Minibinder design against a C-glycoside deglycosidase beta subunit

The target was a C-glycoside deglycosidase beta subunit domain-containing protein from Micrococcales, possibly one domain of the full protein. The site comprised an exposed strand edge, a largely hydrophobic stretch beside it, and nearby residues from the N-terminal part of the chain.

Target sequence: MSHAELVLRPDSVTAGGEMLDIMIRLPHYRSLPLSCLMDLEVTLDGVPADRDNLTFTIAGHSYKLADVADWHAREWFLQDPLIVHLPREGRSPGVVIDVEVAVTIRLPYVIIEPFGPLERRVVAHRPLTIGKAAA

Starting minibinder, 91 residues: HRLSLRYEITEDDDDPDTLRVEVTLDDGEEYIVRFRRDGDVFRMRVSPADDDDDDDSDYEEYIIRFTPDFSLLEVAEQTLERVLEYVAAQQ

In silico complex, binder last:
């Protein structure tokens, strides 16, 4: 079956202050180096987020998507959700938004000659209810 | 350890830029695999043959980086066995 159910859960979206936080879980059976995150695409209500300026937090550390290839010594652990930070734009807790996320990971143990490591893109697309950020 | 597969390669009648492959594994499991060129990568979508997945909202695909000298058929011939070994092993 697809790992898409791992990516987005019913409680993945929360609103706090001027931001939405979108929790994205690693769609893989084990932890991977952060440099294996090849791409991350987020679309809210049909509007794609600006990938060039996409920022996120894992386990208290903040990153730009454009910089992840440099983080060879950092791991994305299964228990640590990746939290994307996007403008709230007036959205309120309790409102349903359409969320589409595509996570592309490199599989460093699956080498296909002459091409190199296999990549897997997992897409999750569903309506989610915005929750309240914890105080 | 052991993976044997039989496959038949056909062109997709609806899209000439898509190569459709029907695969049967030794245990009788059947898959439909679709390869499509997209810019500087090949995209490979693997579906069990009995899975009528009409829901396009959630899905997976595999990405194979290449040089532009490879045809869809050459990519399929070079990649199918290893990718399906990975897919089958996830069970």
């Amino acid at each position: 079956m697809s790992h898409a159910e791992l990516v987005l859960r019913p409680d993945s979206v929360t609103a706090g202050g001027e931001m939405l936080d979108i929790m994205i879980r690693l769609p893989h059976y084990r932890s991977l180096p952060l440099s294996c995150l090849m791409d991350l695409e987020v679309t809210l209500d049909g509007v794609p987020a600006d990938r060039d300026n996409l920022t996120f937090t894992i386990a208290g550390h903040s990153y730009k998507l454009a910089d992840v290839a440099d983080w060879h010594a950092r791991e994305w652990f299964l228990q640590d959700p990746l939290i994307v930070h996007l403008p709230r734009e007036g959205r309120s807790p309790g409102v349903v938004i359409d969320v589409e996320v595509a996570v592309t990971i490199r599989l460093p143990y699956v080498i296909i000659e002459p091409f190199g490591p296999l990549e897997r893109r997992v897409v999750a697309h569903r309506p989610l209810t915005i929750g309240k950020a914890a105080a | 350890h052991r993976l044997s597969l039989r496959y038949e390669i056909t062109e997709d009648d609806d899209d000439p830029d898509t190569l459709r492959v029907e695969v049967t594994l030794d245990d009788g499991e059947e898959y439909i695999v679709r390869f499509r060129r997209d810019g500087d990568v090949f995209r490979m979508r693997v579906s069990p043959a009995d899975d009528d997945d009409d829901d396009d909202s959630d899905y997976e695909e595999y990405i194979i980086r290449f040089t532009p000298d490879f045809s869809l058929l050459e990519v399929a011939e070079q990649t199918l066995e290893r990718v399906l070994e990975y897919v089958a092993a996830q069970q």

All structures and changes in binding described here were predicted, and none was measured. Each variant was built on the best design so far, the working design, and compared with it. Substitutions always refer to the binder.

Initially, the binder's fifth strand paired with the target's strand through backbone hydrogen bonds to E119 and R121. Its helix lay across target L107, V110, I112, F115 and L118.

The first variant, S57D, D58G, I63V and Y86A, was expected to leave binding about as it was. On the strand, V63 kept the backbone hydrogen bond and packing with target E119. Loop residue G58 gave up a salt bridge to target R126, and helix residue A86 lost most of the tyrosine's packing, while D57 gained a hydrogen bond to target S2. The losses were apparently minor or offset.

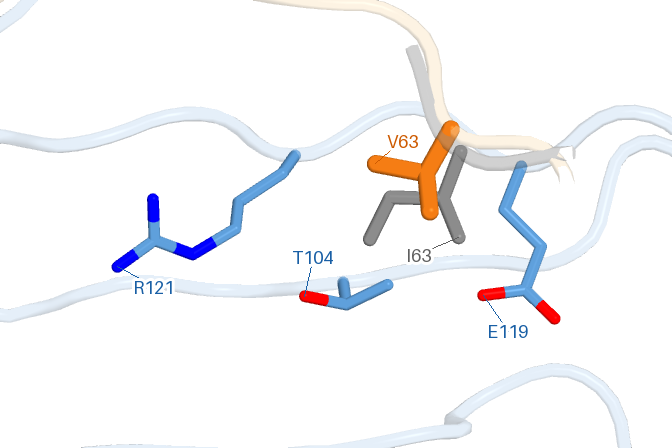
I63V near target T104, E119 and R121, with the old side chain gray, the new one orange and target residues blue. Dashes in these pictures mark polar contacts in a single prediction; the text counts only contacts that most of the models share.

It seemed that F70T, V75E, R82L and Q90R left predicted affinity far lower, and no reliable complex emerged. Binder F70 had rested against target P114 and F115, and R82 against V110 and I112. Shortening both while adding a charge near target F115 may have disrupted this hydrophobic contact, though no single cause could be identified.

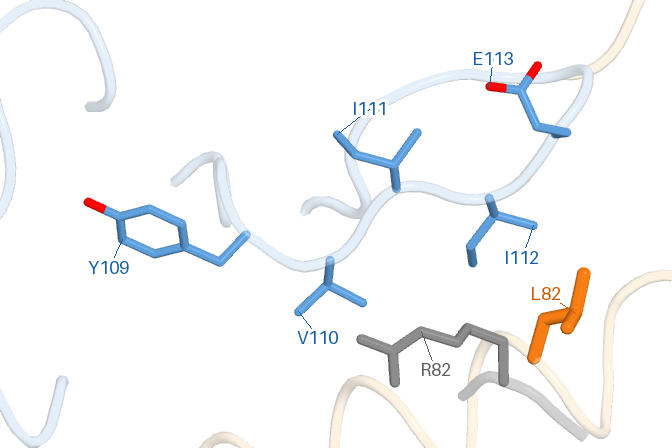
R82L overlaid on the working design's pose, near target residues Y109 to E113.

The computed binding call for E60Y with E61K was a large loss. These strand glutamates had formed salt bridges with target R120 and R121, respectively. Removing both acids and placing a lysine opposite an arginine probably explained why the binder could no longer be placed with confidence.

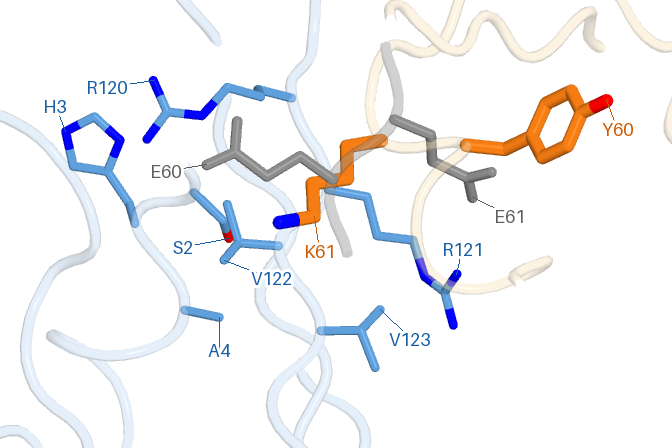
E60Y and E61K overlaid on the working design's pose, near target H3, R120, R121 and V122.

As a result of E61A and Q91E, much of the predicted affinity was lost, along with any dependable pose. The binder's terminal Q91 had made no steady contact, so suspicion fell on position 61. Alanine can still form backbone hydrogen bonds, which suggested that the glutamate's salt bridge and packing with target R121 mattered in their own right.

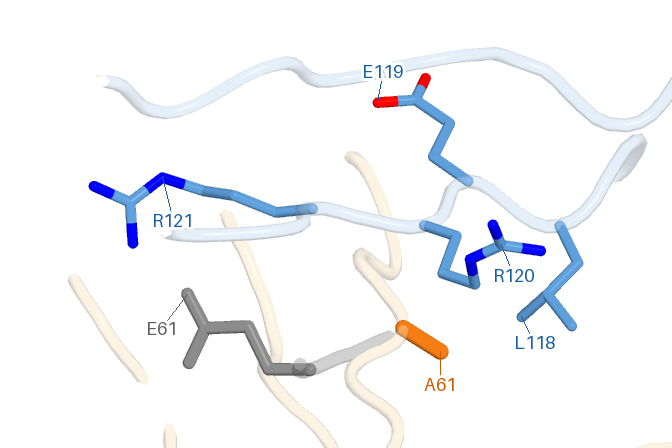
E61A overlaid on the working design's pose, near target residues L118 to R121.

The R43I, D58Q, F70H and Q78M changes seemed to do little to modelled binding. I43 removed a positive charge near target R121, while Q58 shed the aspartate's contacts. H70 only grazed target F115, but M78 on the helix reached both P114 and F115, perhaps compensating. The working design stayed unchanged.

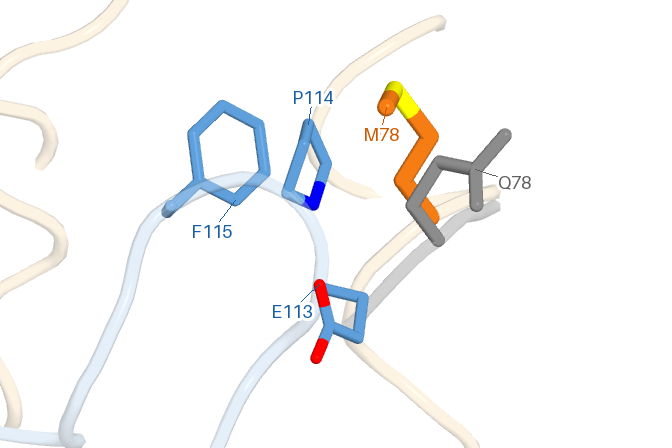
Q78M near target E113, P114 and F115.

E61F with Y62L was expected to weaken binding severely, and gave no trustworthy complex. The strand lost its acid opposite target R121, together with the ring that had lain against target L118 and R120. Either could have been responsible, and a bulky hydrophobic residue at 61 offered no evident rescue.

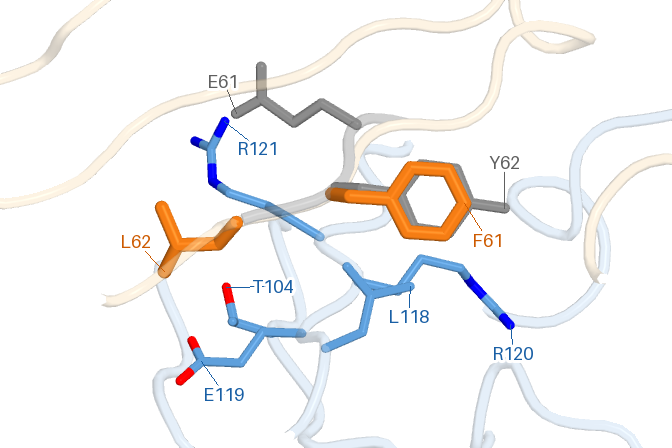
E61F and Y62L overlaid on the working design's pose, near target L118, R120 and R121.

It appeared that Y62F with Y86E left predicted affinity higher. F62 kept the packing against target L118 and R120, so the hydroxyl looked dispensable. Binder Y86 had packed on target L107 and V110; E86 still touched L107 and added a hydrogen bond to Y29. Farther along the helix, Q90 gained contacts with target H3 and Y29. Better polar pairing at this end of the helix plausibly contributed. Both substitutions entered the working design.

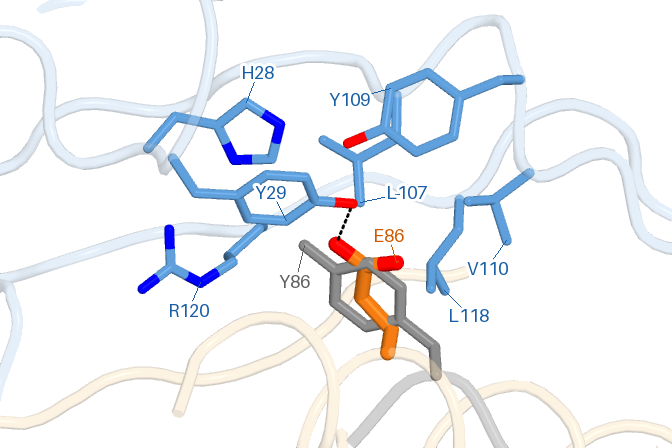
Y86E near target H28, Y29, L107, Y109 and V110.

The predicted call for E60P with R82S was a heavy loss, with no convincing bound arrangement. Proline removed the salt bridge to target R120 and, lacking a backbone NH, generally suits strands poorly. Serine was probably too short to replace the arginine's packing against target V110 and I112.

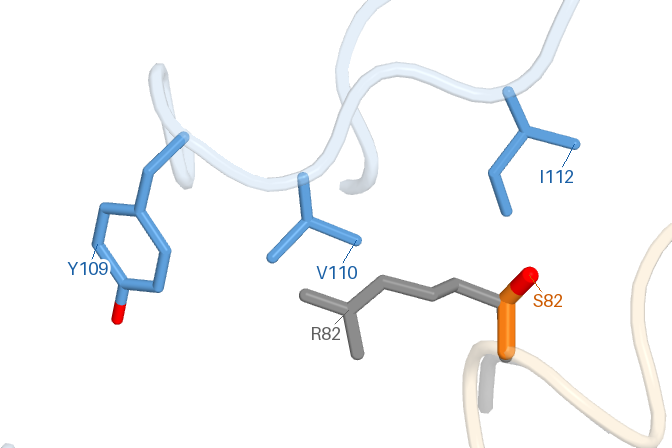
R82S overlaid on the working design's pose, near target Y109, V110 and I112.

With S4P, L5M, I64V and Q78L, predicted affinity was gained. Binder positions 4 and 5 made no steady target contact. V64 kept touching target F115 but no longer L118, and L78 packed on F115 as the glutamine had. A nonpolar neighbor may have suited that aromatic ring better, although the contacts did not clearly account for the gain, and binder D58 even lost its salt bridge. All four substitutions were carried forward.

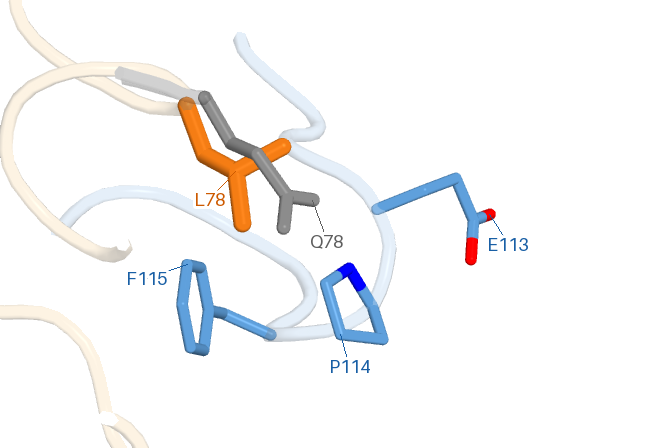
Q78L near target E113, P114 and F115.

The F62Y, V64Y, L78Y and A89I changes seemed to hurt modelled binding. The tyrosines all extended their reach: Y62 hydrogen-bonded to target R120, Y64 added L118, and Y78 spread across I112 to F115. I89 stayed against target Y29. However, binder E86 lost its packing on target L107 and its hydrogen bonds to Y29 and Y109. The added bulk may have shifted the helix at the cost of more valuable contacts. The variant was dropped.

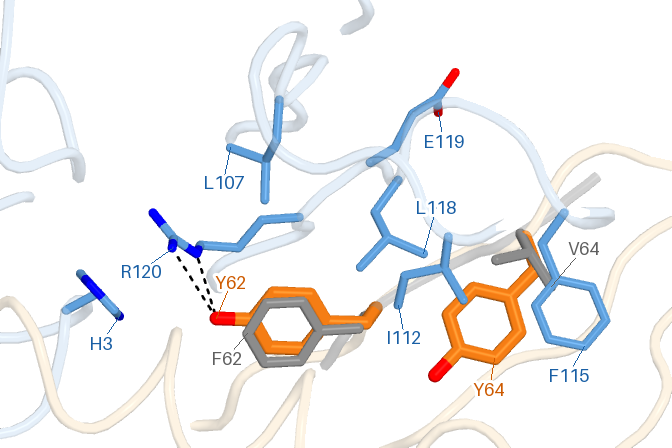
F62Y and V64Y near target L107, F115, L118 and R120.

F62V, T79V, R82Y and A89E were expected to weaken binding greatly. V62 retained target L118 but no longer reached R120, and E89 lost the alanine's contact with target Y29. V79 and Y82 still packed on the hydrophobic stretch, yet binder V83 came away from target L118 and E86 lost its hydrogen bond to Y29. The far end of the helix appeared less well seated.

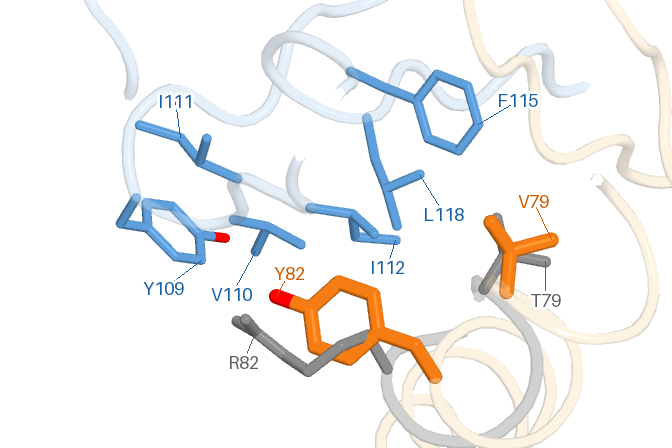
R82Y and T79V near target V110, I112, F115 and L118.

It seemed that D13P with L84I left predicted affinity roughly where it was. Neither the loop position nor the helix position had steady contact with the target before or after, consistent with their tolerance. Neither substitution was kept.

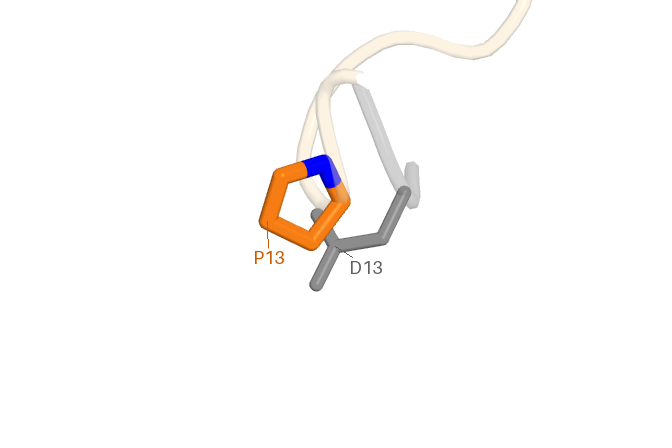
D13P, with no target residue close enough to be drawn.

The modelled call for D58S with F62P was a large loss, and the binder's placement became uncertain. Binder D58 had contacted target A4 and H125, but had been replaced earlier at no net cost. F62P was the likelier cause, since it removed the ring against target L118 and R120 and put proline in the middle of the pairing strand.

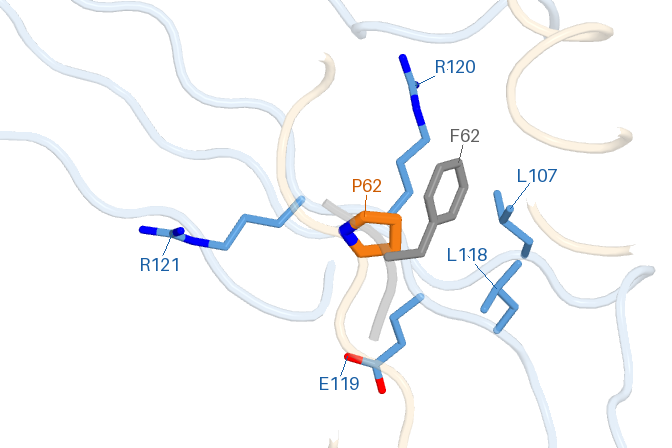
F62P overlaid on the working design's pose, near target L107, L118 and R120.

As a result of D51N and L72A, predicted affinity rose. Neither position, one in a loop and one in the helix, touched the target steadily before or after. Elsewhere, binder E60 gained a hydrogen bond to target H3 and T67 met F115, while D58 and Y59 lost backbone contacts with target H125 and V123. The effect was presumably indirect, and the contacts did not reveal its cause. The pair joined the working design.

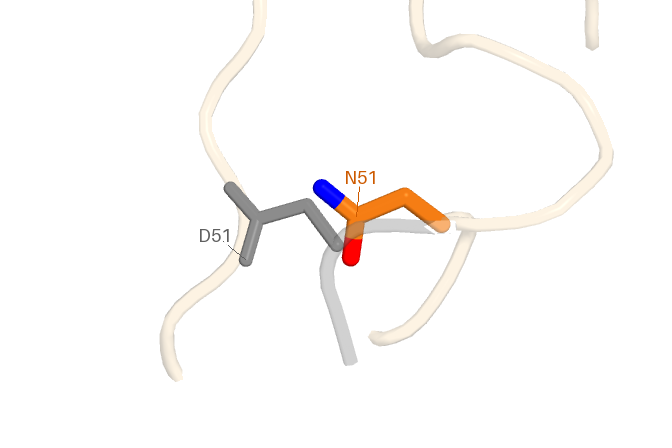
D51N, with no target residue close enough to be drawn.

The D13E, T18R, R82S and E86R changes seemed to hurt predicted binding badly. Binder positions 13 and 18 lay outside the interface. R82 had packed on target V110 and I112 and hydrogen-bonded to the I111 backbone, whereas serine scarcely reached that surface. R86 kept neither of the glutamate's hydrogen bonds to target Y29 and Y109, and binder Q90 also lost contacts with Y29 and R120. Two anchoring points on the helix had probably failed together.

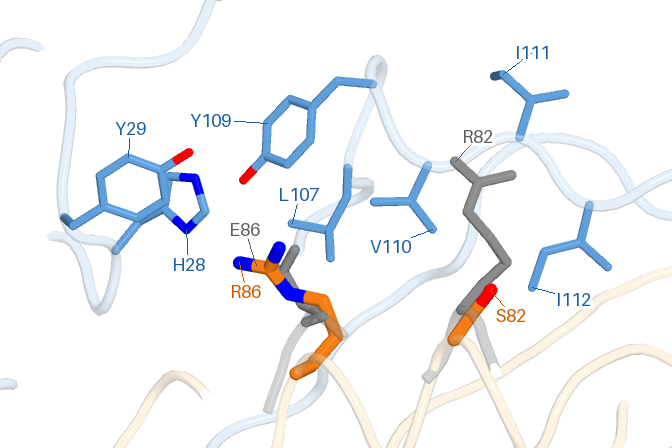
E86R and R82S near target Y29, L107, Y109, V110, I111 and I112.

E60P with V87Q was expected to weaken binding sharply, and no credible pose was found. Binder V87 had no steady target contact, while E60 had engaged both target H3 and R120. The proline was therefore the more obvious suspect, though a polar residue at 87 might also have disturbed the binder's own packing.

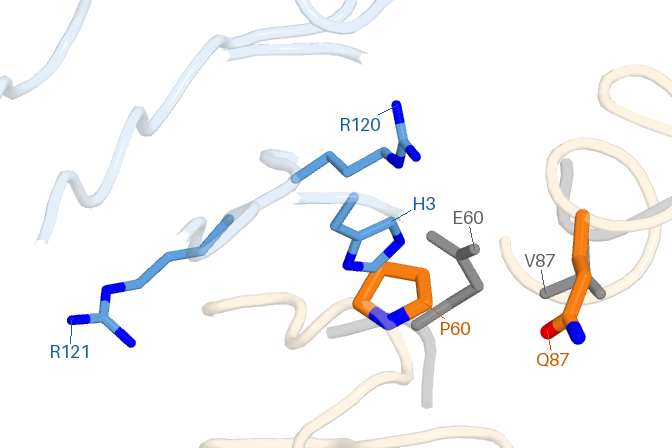
E60P and V87Q overlaid on the working design's pose, near target H3, R120 and R121.

It appeared that E60P with F66T left predicted affinity much lower, with the binder in a different pose. P60 made no steady contact, and loop residue 66, previously just brushing target F115, now packed on V110. That contact probably reflected displacement of the binder. All three variants containing E60P fared poorly, which implicated the proline without isolating it.

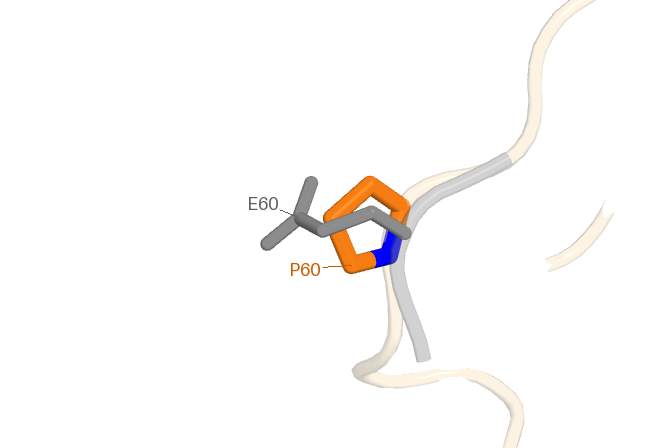
E60P, with the earlier binder overlaid on the variant's pose and no target residue close enough to be drawn.

The best design overall carried S4P, L5M, D51N, Y62F, I64V, L72A, Q78L and Y86E. It was predicted to bind far better than the starting design, with a confidently modelled interface.

Final sequence: HRLPMRYEITEDDDDPDTLRVEVTLDDGEEYIVRFRRDGDVFRMRVSPADNDDDDDSDYEEFIVRFTPDFSALEVAELTLERVLEEVAAQQ

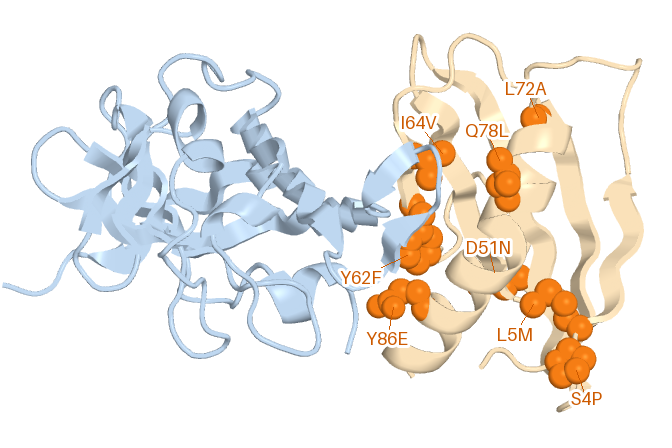
The final complex, with the target pale blue, the binder pale orange and side chains that differ from the start as orange spheres.

The predictions favored a binder strand paired with the target's E119 to R121 edge, with glutamates at 60 and 61 facing target R120 and R121, and R65 meeting E119. Position 62 did best with an aromatic ring against target L118 and R120, phenylalanine in the best design. Around target F115, the favored set was V64, F70 and L78, supported by T79 and V83 on the neighboring hydrophobic surface. The helix fared best with the long arginine at 82 across target V110 and I112, glutamate at 86 accepting hydrogen bonds from target Y29 and Y109, and A89 and Q90 beside Y29.

Because substitutions always came in groups, these preferences remained inferences. The predictions argued against proline in the pairing strand, loss of either strand glutamate, replacement of R82, arginine at 86, and crowding the hydrophobic surface with several tyrosines at once. Contacts from the binder's loop at 57 to 59 appeared expendable.